Side-chain replacements at a nanobody interface

The target is a helix-hairpin-helix DNA-binding motif class 1 domain-containing protein from a BD1-7 clade bacterium, or possibly one domain of it.

Target sequence: MINNAFHFGRNFALFVSLMAAMLTWAGKPVNVNEADAKVLADSLDGIGLKKAEAVVKYREEHGNFKAIKDLVNVKGIGEKTLAKNAEFIQL

Starting nanobody, numbered sequentially like the target: QVQLQESGGGLVQAGGSLRLSCAASGTISGVLSTGWYRQAPGKEREFVATIFPSGSGQYADSVKGRFTISRDNAKNTVYLQMNSLKPEDTAVYYCAVILLSPDTDDYWGQGTQVTVSS

This is the structural model for those sequences.
């Protein structure tokens, strides 16, 4: 009785957690030439605060991004990360 | 090797509509987006609209609400529906496939003329 209820509750919680993650994963449009690191990290998938700080540092050193594909020049941002975020990146 | 073929350009009165087509001759991997750029005489080439693999699009401010980009995957073709055309839209329109890799050249079409008369 208790073991069956525990198993059901644990599996249901995992399922709800995965669906909640899918529902909260919604890329947000963000201007990569204007947003600070916190906003970048909150807006883009697979770009945490460290990578977002690298984006800001890159544009401060090299000037504003002129094309979305130029983000692959930022340390820690590869083609796979760019591909999944490209539609949310504004210049 | 992939080639891009534009069609659908021409002469139209202000307020009219045209639909541009960009057909690709093969499959391209590593695509960031496929879109349209235009160049008017004496001006630099400018972005018009692009569509991402997901199907969502981005537009230049000057064309938002008037132009719509779409894709037919079965035909390997991207379309630009241009409504409420203005004389300022007169240009050569180029289709381009923008690649994710900075080490490879993007694909460009030869261009199609759009002329909007008042």
């Amino acid at each position: 009785m208790i073991n069956n209820a525990f198993h059901f509750g644990r599996n249901f919680a995992l399922f709800v957690s995965l669906m909640a993650a899918m529902l909260t994963w919604a890329g947000k449009p963000v201007n990569v030439n204007e947003a600070d690191a916190k906003v970048l990290a909150d807006s883009l998938d697979g770009i945490g605060l460290k990578k977002a700080e690298a984006v800001v540092k890159y544009r401060e050193e090299h000037g504003n991004f002129k094309a979305i594909k130029d983000l692959v020049n930022v340390k820690g941002i590869g083609e796979k990360t760019l591909a999944k975020n490209a539609e949310f990146i504004q210049l | 090797q992939v080639q891009l073929q534009e069609s659908g350009g021409g002469l139209v009165q202000a307020g009219g509509s045209l639909r541009l087509s960009c057909a690709a001759s093969g499959t391209i991997s590593g695509v960031l987006s496929t879109g349209w750029y235009r160049q008017a005489p004496g001006k630099e080439r400018e972005f018009v609209a692009t569509i991402f693999p997901s199907g969502s699009g981005q537009y230049a401010d000057s064309v938002k609400g008037r132009f719509t980009i779409s894709r037919d995957n079965a035909k390997n073709t991207v379309y630009l529906q241009m409504n409420s055309l203005k004389p300022e839209d007169t240009a050569v329109y180029y289709c381009a496939v923008i690649l994710l890799s900075p080490d490879t050249d993007d694909y460009w079409g030869q261009g199609t003329q759009v002329t909007v008369s008042s």

All structures are models, and the effects on binding are computed estimates that have not been tested experimentally.

The first variant changes L to R at binder position 100, in CDR3, where leucine packs against target residues E79, L82 and A83. With arginine swapped in, the nanobody is predicted to bind far more weakly than the starting design, which serves as the reference. No reliable bound arrangement emerges. Despite the acidic E79, this partly nonpolar patch probably suits leucine better than a long, charged side chain.

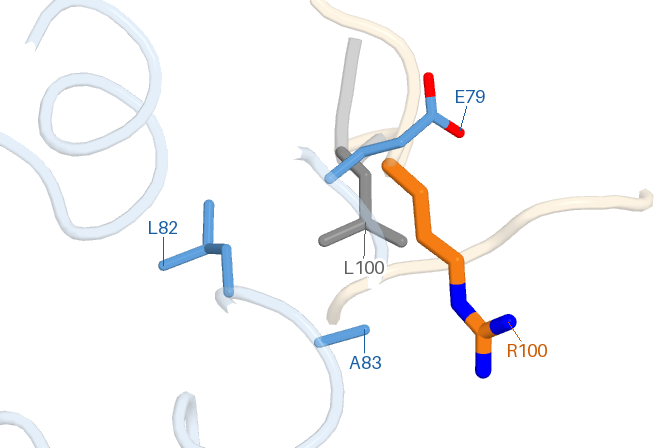
L to R at position 100 beside target E79, L82 and A83, with the old side chain gray, the new one orange and target residues blue. Here and below, any dashes link polar atoms that lie close in one sampled model; the text counts only contacts that most of the models share.

The next variant changes L to F at position 32 in CDR1 and F to Y at 52 in CDR2. L32 contacts target I68, K69, L82 and A86, while F52 contacts target I68, A86 and E87. Introduced into the reference, the pair severely impairs predicted binding. The complex cannot be modeled confidently. Added bulk may crowd this largely hydrophobic surface, but the individual effects are unresolved.

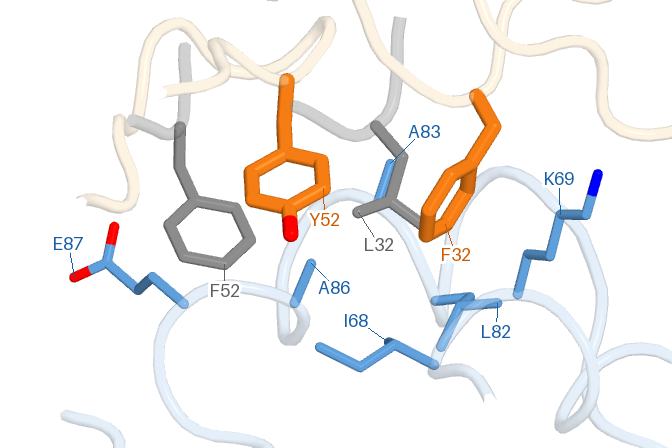
L to F at 32 and F to Y at 52, near target I68, L82, A86 and E87.

Another variant combines Q to R at 58 in CDR2 with L to P at 99 and L to V at 100 in CDR3. Q58 hydrogen-bonds to the target backbone at E87 and I89, the L99 backbone bonds to target K69, and L100 covers target E79, L82 and A83. In their presence, predicted binding appears diminished. R58 adds a bond to the target's A86 backbone, but P99 only grazes K69, V100 retains just E79, and binder S101 loses its backbone bond to K69. Shorter reach at 100 and an altered loop shape are plausible causes.

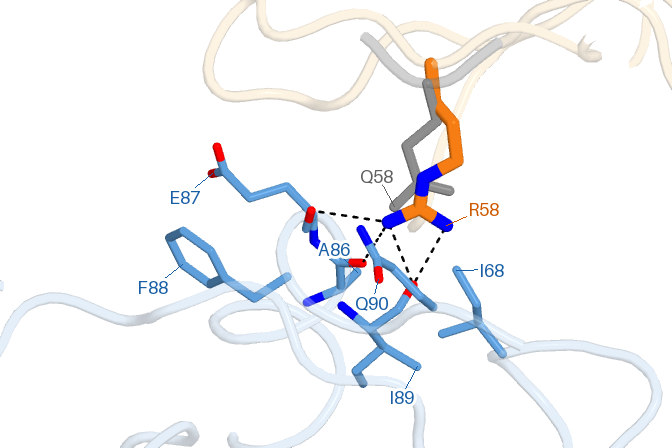
Q to R at 58, near target A86, E87 and I89.

S to D at 56 in CDR2 is tested with I to T at 98 and T to F at 104 in CDR3. S56 hydrogen-bonds to target E87, whereas I98 and T104 only brush target K69. The computed affinity comes out far behind the reference, and the binder's placement is uncertain. Aspartate could repel E87, although either CDR3 replacement may contribute.

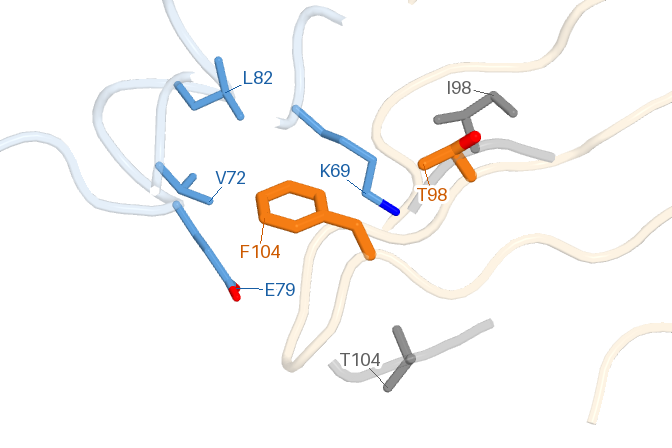
T to F at 104 and I to T at 98, overlaid on the reference pose near target K69 and V72.

S to D at 56 is next paired with P to L at 102 in CDR3. The serine bonds to target E87, and the proline rests on target V72. These replacements render the binder much less potent in the prediction. L102 contacts target K69 and V72, while D56 lies against the like-charged E87. Repulsion would fit both D56 variants, but removing proline may also loosen the loop.

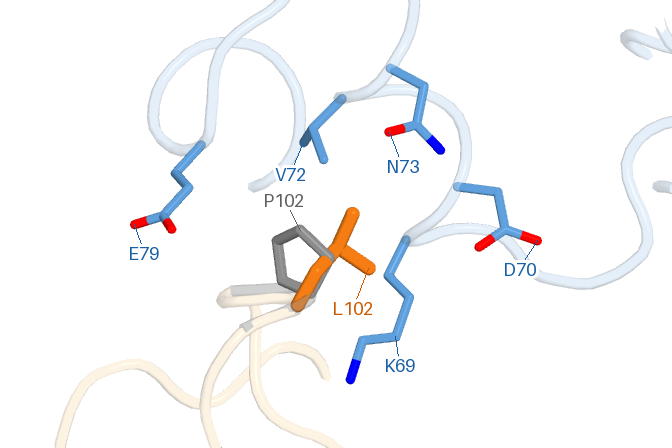
P to L at 102, near target K69 and V72.

D to G at 106 replaces a CDR3 residue that forms a salt bridge with target K69. The predicted verdict is much weaker binding, with no dependable model of the complex. Glycine removes the counter-charge and adds flexibility, suggesting that aspartate helps anchor CDR3.

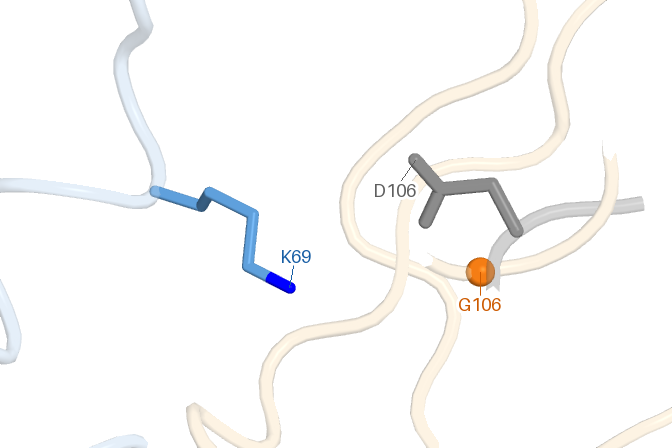
D to G at 106, beside target K69.

F to M at 52 replaces the ring lying against target I68, A86 and E87. With methionine swapped in, the nanobody ends up a far weaker predicted binder, and its position on the target is unresolved. Methionine is also hydrophobic, so the flat, rigid shape of phenylalanine probably matters.

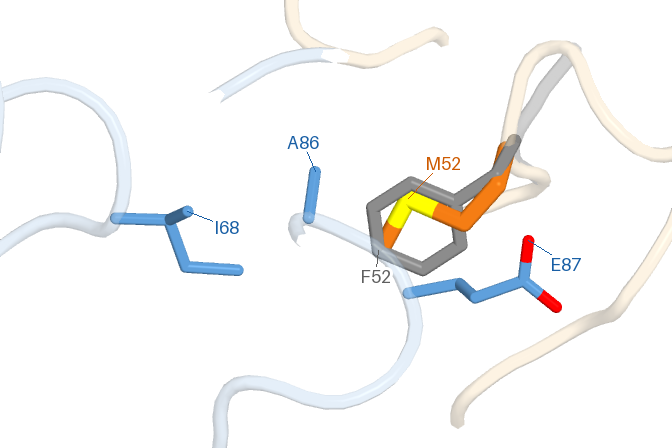
F to M at 52, overlaid on the reference pose near target I68, A86 and E87.

F to R at 52 and S to N at 56 together replace that same ring and the serine bonded to target E87. Placed in the reference, they sharply impair computed binding. No convincing complex results. Any attraction between arginine and E87 may be too little to offset lost ring packing, though the role of N56 is unknown.

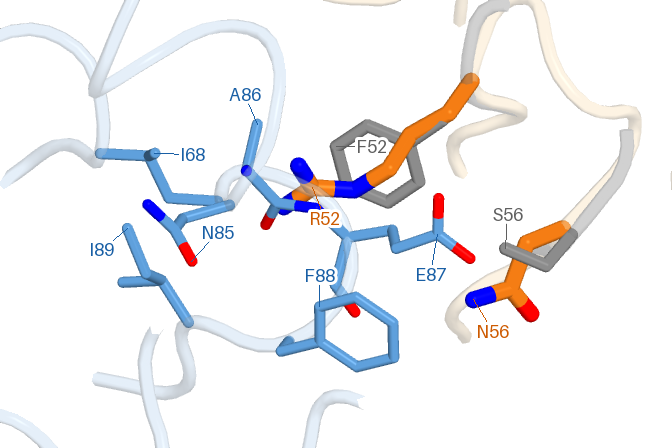
F to R at 52 and S to N at 56, overlaid on the reference pose near target I68, A86 and E87.

The next variant carries F to Y at 52, L to F at 99 and P to W at 102. The original residues respectively contact target I68, A86 and E87, bond through the backbone to target K69, and pack against target V72. With these changes present, modeled binding appears greatly diminished, and the docking is unreliable. Each side chain grows, so crowding is possible, but no single replacement can be blamed.

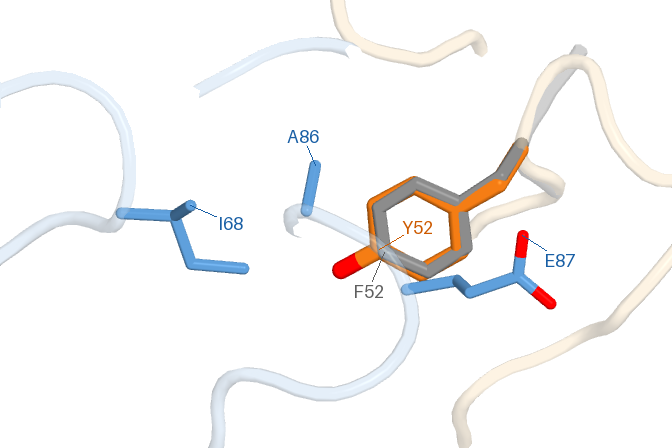
F to Y at 52, overlaid on the reference pose near target I68, A86 and E87.

Q to R at 58 is combined with L to R at 99. Q58 bonds to the backbone of target E87 and I89, and the L99 backbone to target K69. Predicted affinity comes out about even with the reference, which is retained. Both arginines preserve these bonds, and R58 also reaches the target's A86 backbone. However, binder F52 loses contact with target I68 and binder S101 loses its bond to K69, so gains and losses may cancel.

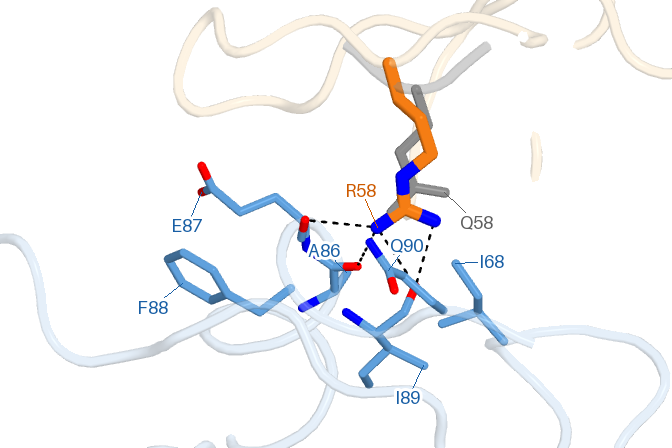
Q to R at 58, alongside target A86, E87 and I89.

L to F at 32 is paired with S to N at 101 in CDR3. L32 sits among target I68, K69, L82 and A86, and the S101 backbone bonds to K69. The pair renders the binder far less potent by computation, with no trustworthy bound structure. Both F32 variants fare poorly, consistent with limited room, although neither isolates that replacement.

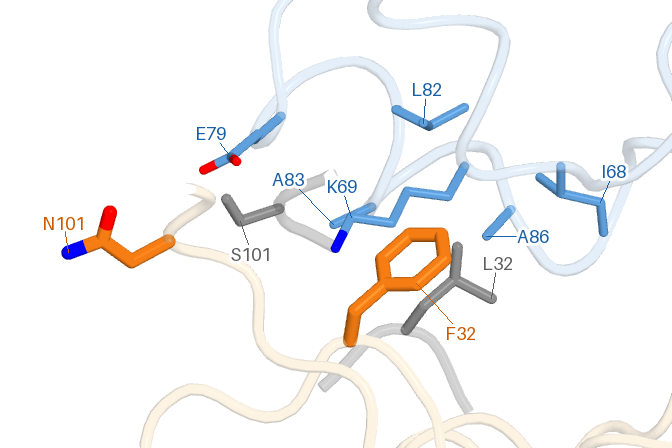
L to F at 32 and S to N at 101, near target I68, K69, L82 and A86.

S to A at 56 and T to V at 104 replace the serine bonded to target E87 and a threonine at the fringe of target K69. The prediction here is stronger binding, and this variant becomes the reference. A56 packs against E87, while V104 remains marginal to K69. The serine's hydrogen bond thus seems dispensable. Shedding hydroxyl groups may lower the cost of displacing water, but neither replacement can be credited alone.

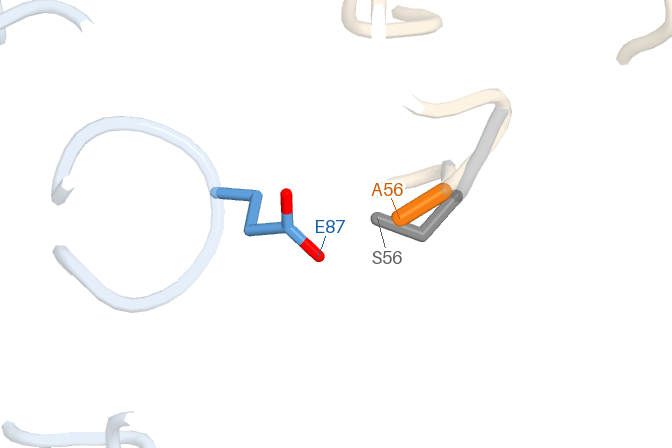
S to A at 56, beside target E87.

L to E at 99 alters a residue whose backbone bonds to target K69. Swapping in glutamate yields a weaker predicted binder than the new reference. The backbone bond persists, and no salt bridge to K69 forms. The contacts do not explain the decline, though an unpaired negative charge may be costly here.

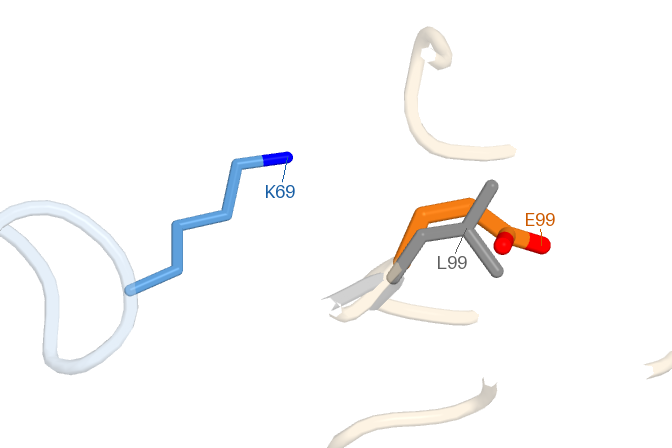
L to E at 99, beside target K69.

G to K at 30 in CDR1 is combined with Q to R at 58 and D to R at 103 in CDR3. G30 and D103 have no persistent target contacts, and Q58 bonds to the backbone of target E87 and I89. Added to the reference, the set boosts predicted binding and is carried forward. K30 forms a salt bridge with target E79, R58 keeps the backbone bonds, and R103 makes no lasting contact. Binder F52 and A56 lose their packing on target I68 and E87, respectively. The salt bridge is a plausible source of the gain, but it is not tested separately.

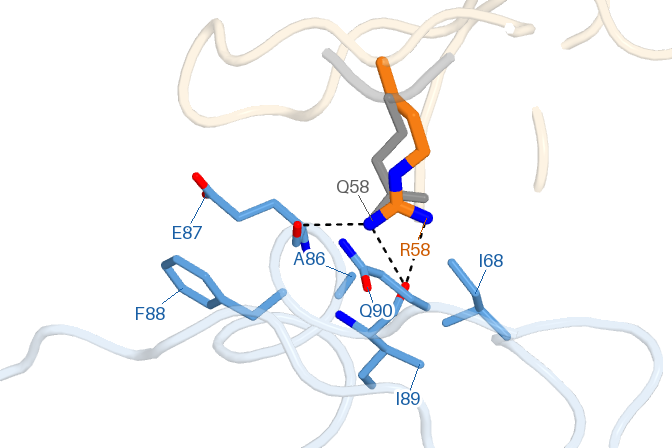
Q to R at 58, with target E87 and I89 nearby.

The next variant changes R to Q at 58, L to G at 99 and R to D at 103. R58 bonds to the backbone of target E87 and I89, the L99 backbone bonds to target K69, and R103 has no stable partner. Under these replacements, predicted binding appears diminished. Q58 keeps the bonds, D103 remains unengaged, and G99 scarcely reaches K69. Binder A56 regains target E87 and binder S101 gains packing on target V72 and E79, but L100 loses target L82. A more flexible CDR3 or reduced positive charge could be responsible.

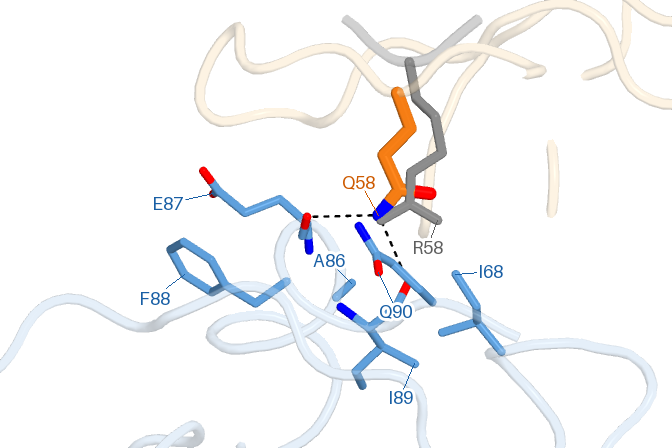
R to Q at 58, near target E87 and I89.

L to R at 99 is then made alone, replacing the leucine whose backbone bonds to target K69. Computed affinity comes out ahead, and the variant becomes the reference. R99 has only slight contact with K69, so direct contacts do not explain the gain. Together with the glutamate result, this suggests a preference for positive charge, although arginine gave no net benefit when paired with R58 in the starting design.

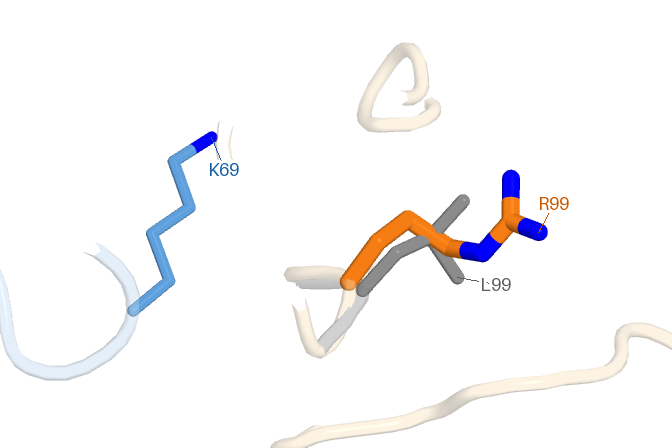
L to R at 99, beside target K69.

This design is the best overall, with a confidently modeled interface and far stronger predicted binding than the start. It carries K30, A56, R58, R99, R103 and V104.

Final sequence: QVQLQESGGGLVQAGGSLRLSCAASGTISKVLSTGWYRQAPGKEREFVATIFPSGAGRYADSVKGRFTISRDNAKNTVYLQMNSLKPEDTAVYYCAVIRLSPRVDDYWGQGTQVTVSS

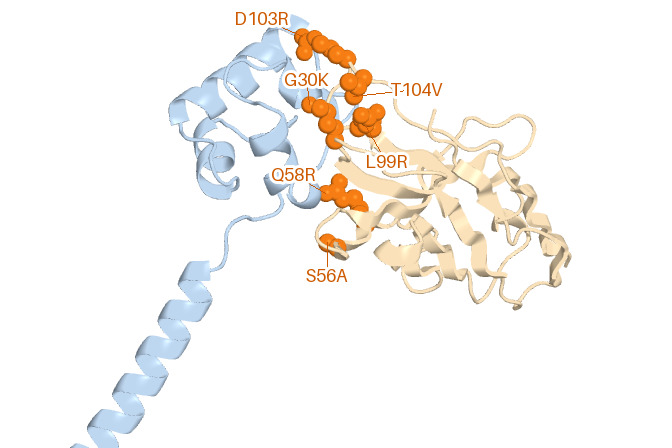
The final complex, with the target pale blue, the binder pale orange and side chains that differ from the start shown as orange spheres.

The predictions favor a binder that covers the target's helical surface with closely fitting nonpolar side chains: L32 against I68, K69, L82 and A86, F52 against A86 and E87, L100 against E79, L82 and A83, and P102 against K69 and V72. Polar anchors complete the interface, with binder D106 paired to target K69, binder K30 to target E79, binder S54 bonded to target E87, and binder R58 to the target backbone at E87 and I89. A small, uncharged residue appears to suit binder position 56, and arginine is favored at 99 in the final background.

The predictions disfavor removing the acid at binder position 106, exchanging phenylalanine at 52, or placing arginine at 100 or glutamate at 99. On the less direct evidence of combined replacements, they also argue against aspartate at 56, larger side chains at 32 and 102, valine at 100, and proline or glycine at 99.